# Side-chain edits in a minibinder against a CopG family regulator

The target is a CopG family transcriptional regulator from Acetobacteraceae, and the sequence used may be one domain of it. The site is mostly helical, with aliphatic and aromatic side chains alongside charged residues and stretches of loop.

Target sequence: MSGARQKKKRLSVYLEPHLWKGLRTQAARRSMSDSLLAEAAIAAWLDPEGAGGDPKASLEAAVQRLDRRQARIERDLSISVETLALFIRLWFTSMPALSDSMAAAARAQGAERYDRFVEMLGRRLASDKRFRTDFAREPNEGDQTVGGAE

The binder has 69 residues and meets the site with two helices.

Starting binder sequence: SEEVRERRDTAIRIAQRLSEEIDEGGEEALENARAEGASPEVIQRIYDFHRISKEFVQALIDRLRSFGA

Predicted complex (target, then binder):
Amino acid sequence: MSGARQKKKRLSVYLEPHLWKGLRTQAARRSMSDSLLAEAAIAAWLDPEGAGGDPKASLEAAVQRLDRRQARIERDLSISVETLALFIRLWFTSMPALSDSMAAAARAQGAERYDRFVEMLGRRLASDKRFRTDFAREPNEGDQTVGGAE
Amino acid sequence: SEEVRERRDTAIRIAQRLSEEIDEGGEEALENARAEGASPEVIQRIYDFHRISKEFVQALIDRLRSFGA
Repeated sequence: MSGARQKKKRLSVYLEPHLWKGLRTQAARRSMSDSLLAEAAIAAWLDPEGAGGDPKASLEAAVQRLDRRQARIERDLSISVETLALFIRLWFTSMPALSDSMAAAARAQGAERYDRFVEMLGRRLASDKRFRTDFAREPNEGDQTVGGAE
Repeated sequence: SEEVRERRDTAIRIAQRLSEEIDEGGEEALENARAEGASPEVIQRIYDFHRISKEFVQALIDRLRSFGA
């Protein structure tokens, strides 16, 4: 299906305690949710031919495929969020001006407005840890480079 | 995942607020420029800057909404 994903269906199951613990342990080792690992196991069982008929190899392949897809989604989201953050910073410091004096004043005011915009959003979104990482930087902090670690 | 969806939703709220700031700032900038007697070329540049900016923000919103679908 090009461009659209089918909606996942819910399945609820009861597992023997040792299977449940094993699933949780393996999911934790792979940094996967229990549901994602269970899905991978079912996929491998239903189509073992993806790994030459070896069920264990088929499970590992299914896990790796799902893990790569998740990593791609996270990377693409990060790029989009970083693009938005950069655009916000540049927009507040950009002005269509006819003279250098107007442009300089607009950039100074833009940096101030950017700071207030970020602060206002930070107060409204206080529980969002990623917000402070992605958006809390001031327009002028580009001059504060790597050497500022404390 | 829930973390991806939460980050996406937060970014969408930020972009939507930015779109409102662009609208409000654009209206004010055009009114001020007209009051100062700005040329039609300057008026057009102010309008185009805000229109293009808003179109770009909308494209980012649309992209962000595609995650987790």

All structures and binding changes here are computed from predicted interfaces, not measured. Each candidate is made from the best design so far, the current lead, and compared with it. Edited positions always belong to the binder.

## 1. I to V at position 14

Against the target, the form with I to V at position 14 is predicted to perform better than the starting design. On the first helix, binder I14 lies against target F117, L121, L125, F131 and F135. Valine keeps all but L125, while binder A11 gains target F135 and binder R7 loses its hydrogen bond to target S78. The smaller side chain may let the helix settle more comfortably into this hydrophobic patch. This candidate becomes the current lead.

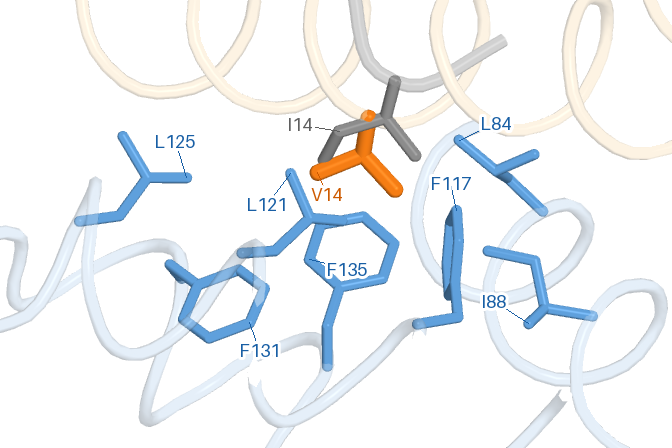
I to V at position 14, with the old side chain gray, the new one orange, and target residues, including F117, L121, L125, F131 and F135, blue. Dashes in these pictures mark polar contacts in a single prediction; the text counts only contacts that most of the models share.

## 2. S to N at position 66

With S to N at position 66, computed binding comes out far weaker than for the current lead. Binder S66, late in the second helix, has no consistent partner on the target, and the variant cannot be placed reliably. The contacts do not explain the loss.

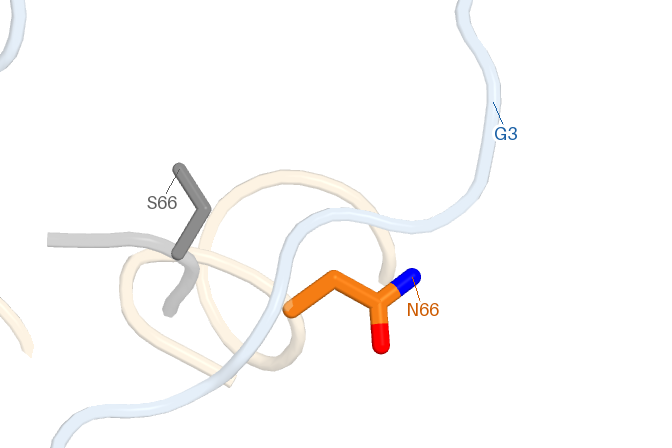
S to N at position 66, shown with target G3.

## 3. Positions 11, 49 and 63

With A to Y at position 11, F to I at position 49 and R to N at position 63, modelled affinity declines steeply. In the current lead, binder A11 touches target F135, binder F49 rests on target W91 and loop residues S94 to P96, and binder R63 forms a salt bridge with target D76. No dependable complex emerges for the variant. Crowding, lost aromatic packing or the missing charge could each contribute.

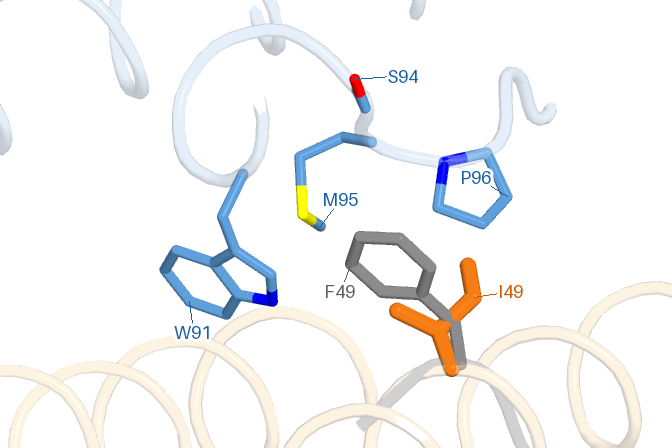
F to I at position 49, overlaid on the earlier pose, with target W91, S94, M95 and P96.

## 4. Positions 13, 60 and 67

Combining R to I at position 13, L to I at position 60 and F to Y at position 67 improves predicted affinity. Binder Y67 keeps the ring's packing against target D76 and L77 and adds hydrogen bonds to target S80 and the D76 backbone, a plausible benefit of its hydroxyl. Position 13 trades a salt bridge with target D128 for a glancing contact with L125, and position 60 keeps target L84 but loses T83. No edit can be credited alone, and all three carry forward.

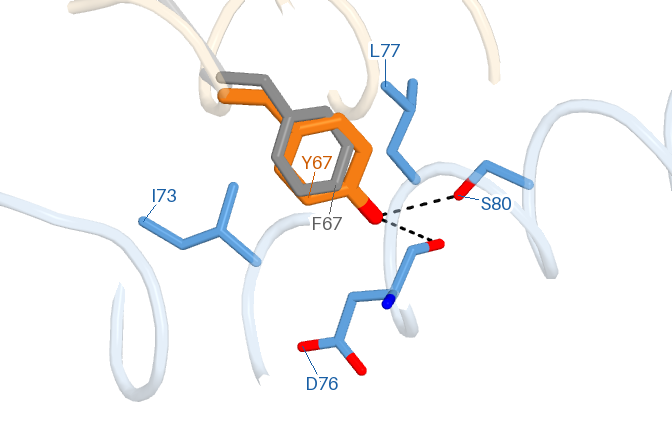
F to Y at position 67, with target I73, D76, L77 and S80.

## 5. Positions 13, 15 and 21

The form with I to L at position 13, A to F at position 15 and E to I at position 21 is expected to perform far worse than the current lead. Its placement is uncertain. Beforehand, binder I13 only grazes target L125, binder A15 sits against target L84, and binder E21 contacts target F92 and pairs with R113. A ring may not fit where alanine sits, and isoleucine cannot form the salt bridge, but these effects are not separated.

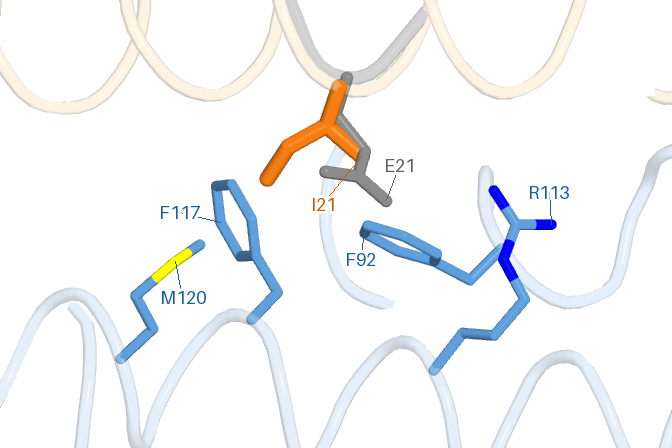
E to I at position 21, overlaid on the earlier pose, with target F92, R113, F117 and M120.

## 6. I to L at position 60

With I to L at position 60, predicted binding comes out about equal to that of the current lead. Both isomers contact target L84, so either branching pattern seems acceptable. This reversal suggests that the gain in candidate 4 comes from position 13, position 67 or both. Binder I60 stays.

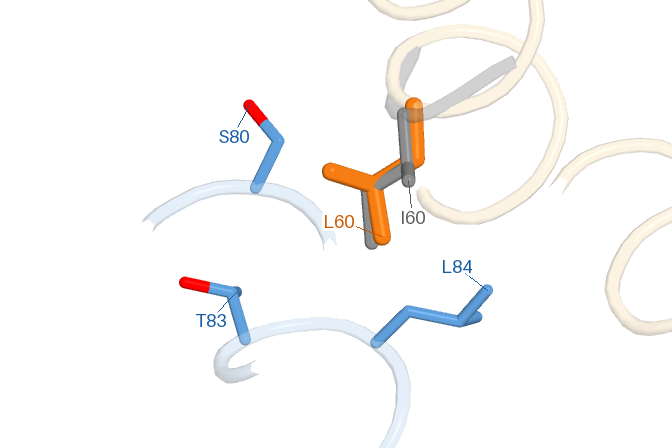
I to L at position 60, with target S80, T83 and L84.

## 7. R to A at position 17

For R to A at position 17, computed affinity improves over the current lead. Binder R17 lies along target F117, M120 and L121, whereas alanine touches only F117. A small nonpolar group may suit this hydrophobic surface better than a long, charged chain that is costly to immobilize and shield from water. The edit is carried forward.

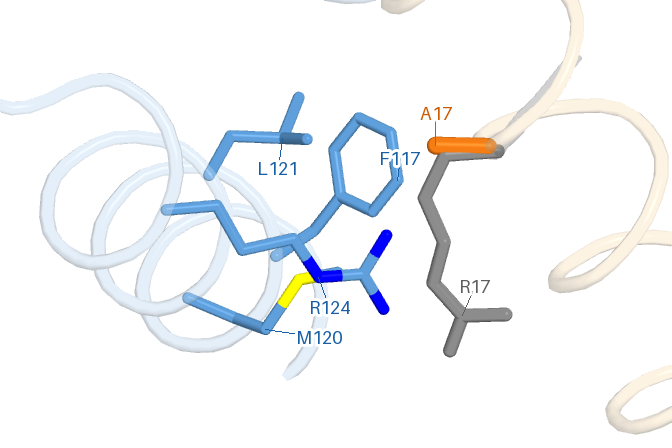
R to A at position 17, with target F117, M120, L121 and R124.

## 8. I to E at position 22

Changing I to E at position 22 greatly weakens predicted affinity. Binder I22 leans on target W91, and the glutamate variant has no well-defined binding mode. A carboxylate is probably a poor substitute for hydrocarbon against the indole ring.

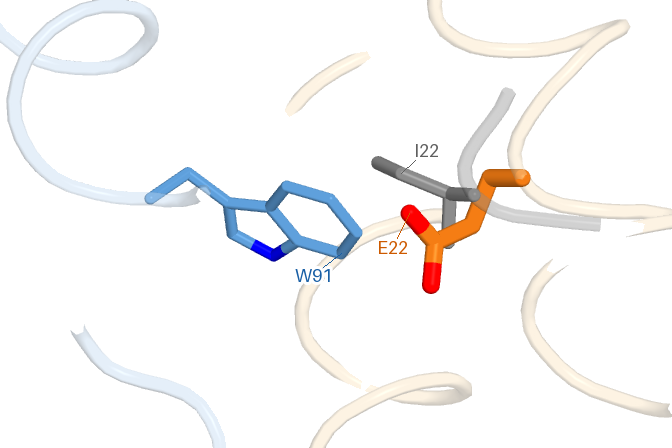
I to E at position 22, overlaid on the earlier pose, with target W91.

## 9. V to L at position 57

Against the target, the form with V to L at position 57 is predicted to perform far worse than the current lead. Both side chains meet target F87, and binder A17 even gains target L121, so the contacts offer no clear cause. Leucine may be too long for the space that valine fills.

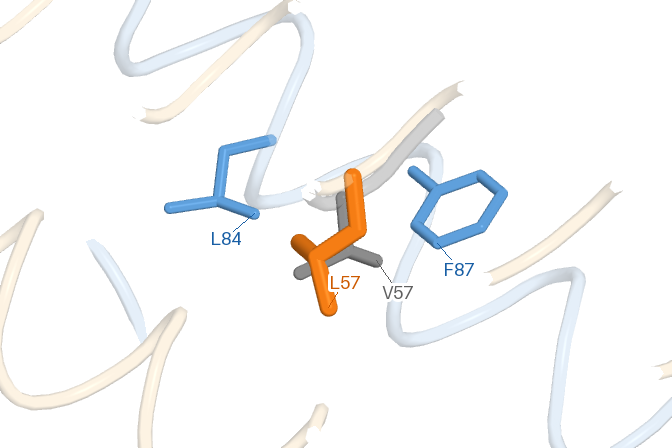
V to L at position 57, with target L84 and F87.

## 10. Positions 14, 60 and 69

With V to F at position 14, I to R at position 60 and A to W at position 69, modelled binding comes out far weaker. Binder F14 adds target I88 and F117 to valine's contacts, and binder R60 brings a charged side chain against target L84. The binder's last residue shifts its faint contact from target Q6 and K7 to Q70, I73 and L77.

Elsewhere, binder R8 gains target L77, while binder T10 and E36 lose target R130 and L98, respectively. Bulk at position 14 or charge at position 60 may disturb the fit, though neither is tested alone.

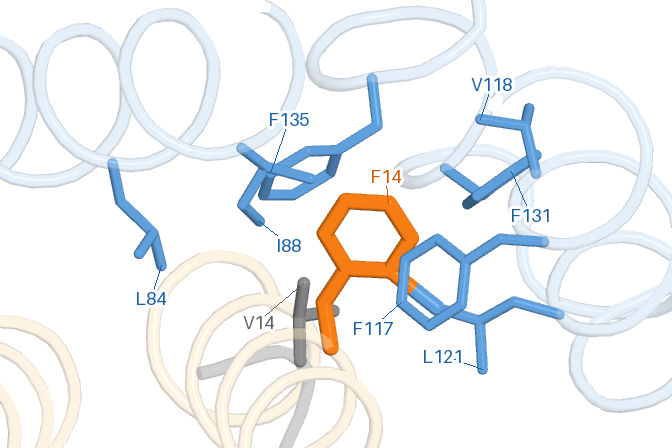
V to F at position 14, with target residues including I88, F117, L121, F131 and F135.

## 11. L to V at position 18

For L to V at position 18, computed affinity falls well below that of the current lead. Binder L18 reaches target F87, I88, F92 and F117, but valine retains only I88 and F117. It appears too short to span this largely aromatic cluster, and a new contact between binder F56 and target T83 does not compensate.

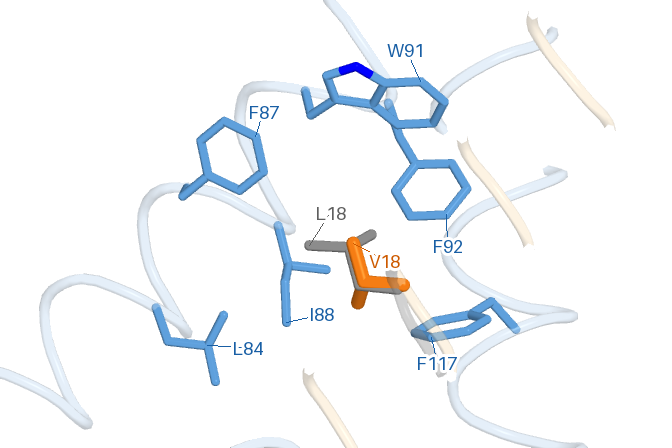
L to V at position 18, with target residues including F87, I88, F92 and F117.

## 12. Positions 7, 53 and 63

Together, R to A at position 7, S to W at position 53 and R to N at position 63 sharply weaken predicted affinity. No trustworthy arrangement is found. In the current lead, binder R7 runs along target L77, S78, V81 and the like-charged R130, and forms a salt bridge with D134. Binder S53 hydrogen-bonds to target W91, while binder R63 only brushes target S80. Losing the salt bridge and crowding W91 are both possible causes.

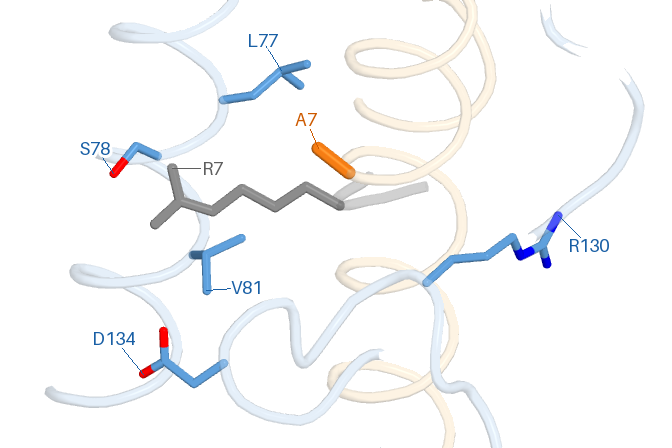
R to A at position 7, with target L77, S78, V81, R130 and D134.

## 13. A to H at position 38

The form with A to H at position 38 is expected to perform worse than the current lead. Binder A38, in the loop between the helices, lightly touches target L98, whereas histidine finds no lasting partner. Binder E36 also loses L98, although binder A17 gains target L121. The larger residue may shift the turn away from the target.

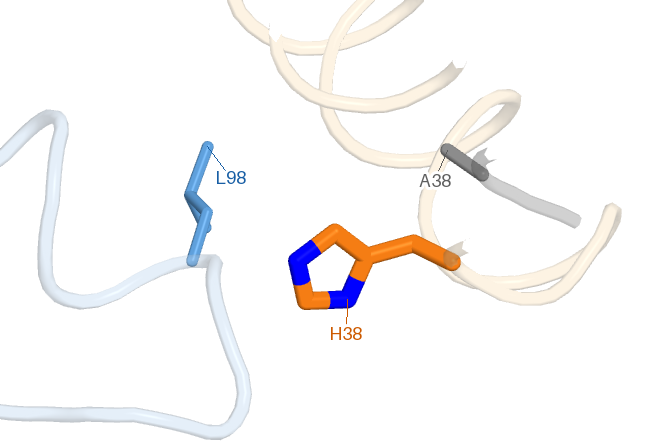
A to H at position 38, with target L98.

## 14. V to I at position 14

With V to I at position 14, predicted binding comes out weaker than for the current lead. Isoleucine regains target L125, but binder I13 loses that residue and binder A11 loses target F135. This mirrors candidate 1 and suggests that the extra carbon holds neighboring binder residues off the surface.

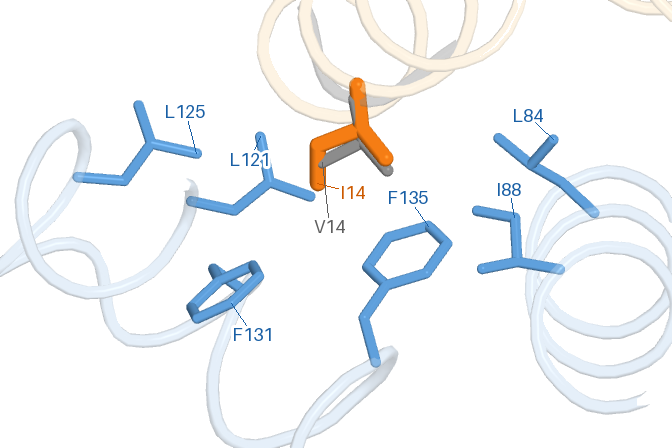
V to I at position 14, with target residues including L121, L125, F131 and F135.

## 15. F to K at position 56

For F to K at position 56, modelled affinity is on par with the current lead. Both residues lie against target F87. Lysine's methylene groups may supply the packing while its charge stays in solvent. The current lead retains F56.

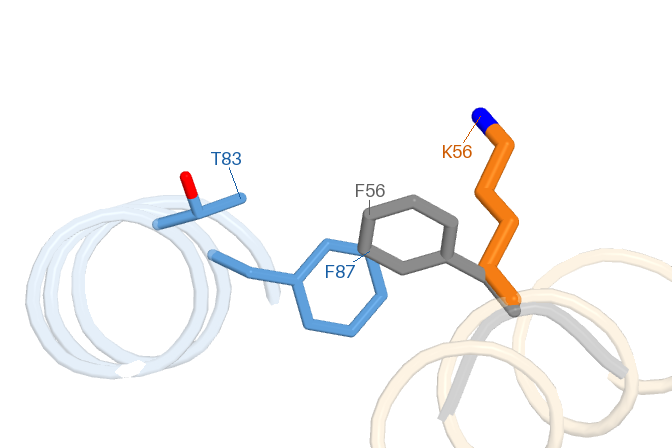
F to K at position 56, with target T83 and F87.

## 16. Positions 15, 21 and 53

Combining A to L at position 15, E to W at position 21 and S to L at position 53 greatly weakens computed affinity. The variant has no reliable placement. All three edits add bulk, at positions facing target L84, F92 and F117, and W91, respectively. They also remove the groups that form the salt bridge to target R113 and the hydrogen bond to W91. Any of these changes could be responsible.

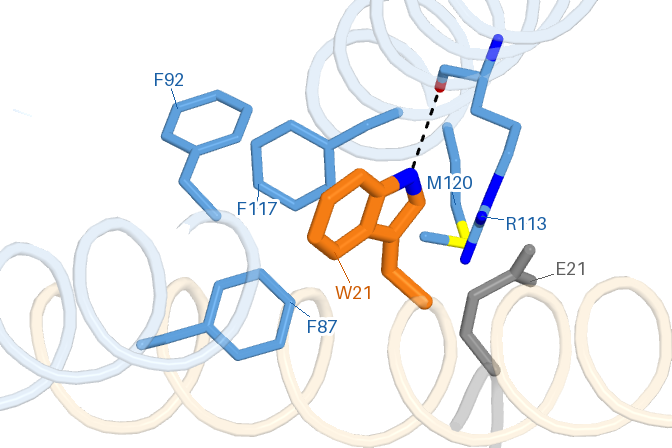
E to W at position 21, with target F87, F92, R113, F117 and M120.

## 17. F to Q at position 49

Against the target, the form with F to Q at position 49 is predicted to perform far worse than the current lead. Binder F49 covers target W91, S94, M95 and P96, while glutamine reaches only P96. Binder T10, E36 and H50 also lose target R130, L98 and W91, respectively, although binder R7 gains a hydrogen bond to target S78. A flexible polar amide seems unable to replace the broad ring.

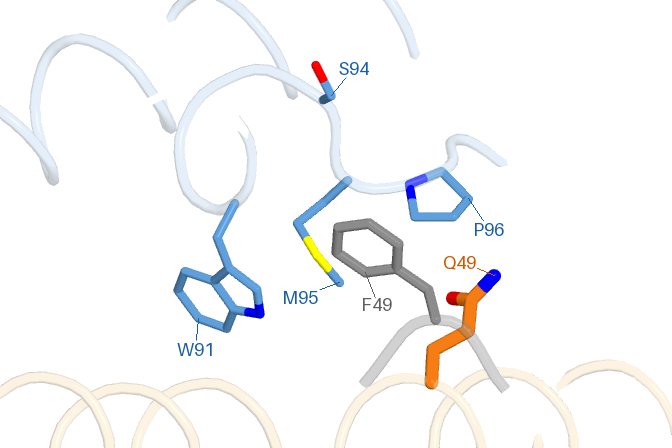
F to Q at position 49, with target W91, S94, M95 and P96.

## 18. F to L at position 49

With F to L at position 49, computed binding comes out far weaker than for the current lead. No credible complex is obtained, so leucine's contacts are unknown. Taken with the glutamine result, this suggests that target W91 and the adjoining loop call for the ring's size and flatness as well as its hydrophobicity.

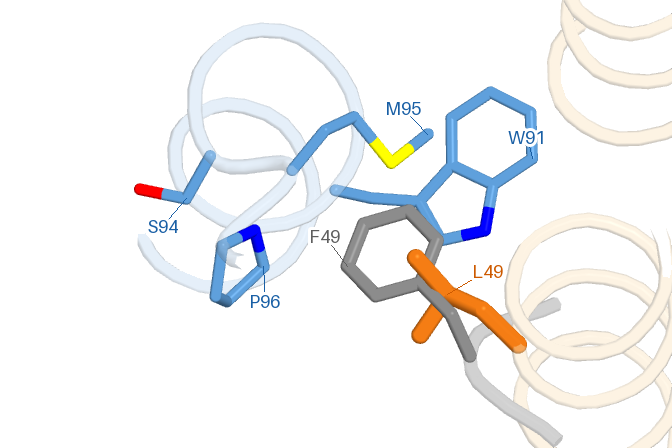
F to L at position 49, with target W91, S94, M95 and P96.

## 19. V to E at position 14

For V to E at position 14, predicted affinity declines steeply. Binder V14 nestles among target L121, F131 and F135, and the variant cannot be positioned with confidence. Glutamate would probably bury a charge among nonpolar side chains that cannot offset it.

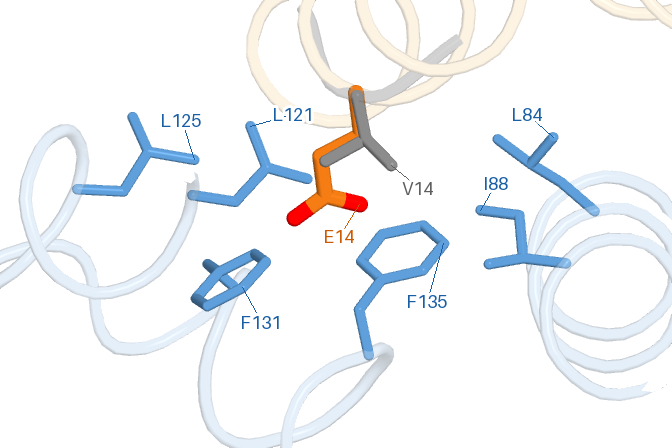
V to E at position 14, overlaid on the earlier pose, with target residues including L121, F131 and F135.

## The resulting design

Candidate 7 is the best overall, with a confidently modelled interface and far better predicted binding than the start. It carries R to I at position 13, I to V at position 14, R to A at position 17, L to I at position 60 and F to Y at position 67.

Final binder sequence: SEEVRERRDTAIIVAQALSEEIDEGGEEALENARAEGASPEVIQRIYDFHRISKEFVQAIIDRLRSYGA

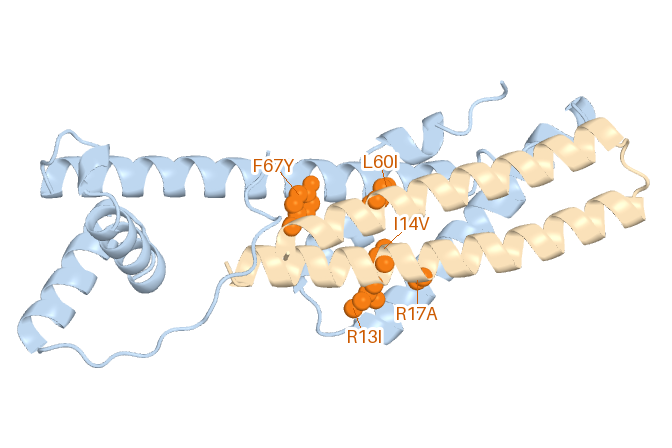
The whole final complex, with the target pale blue, the binder pale orange and side chains that differ from the start as orange spheres.

## What the target asks of a binder

On the binder's first helix, the predictions favor nonpolar side chains of closely matched size: valine at position 14 against target L121, F131 and F135, alanine at 17 beside target F117, leucine at 18 reaching target F87 and F92, and isoleucine at 22 on target W91. On the second helix, they favor phenylalanine at 49 across target W91 and its adjoining loop, and valine at 57 against target F87. Position 56 accepts phenylalanine or lysine, and position 60 leucine or isoleucine.

The favored design also has polar links from binder R7, E21, S53 and Y67 to target D134, R113, W91 and the D76/S80 pair, respectively. Support for these, and for binder A11, I13 and A15, comes only from combined edits.

The predictions argue against glutamate at binder position 14 or 22, extra bulk at 14, 38 or 57, a shorter side chain at 18 and loss of the ring at 49. They also disfavor asparagine at 66, for reasons the contacts do not reveal.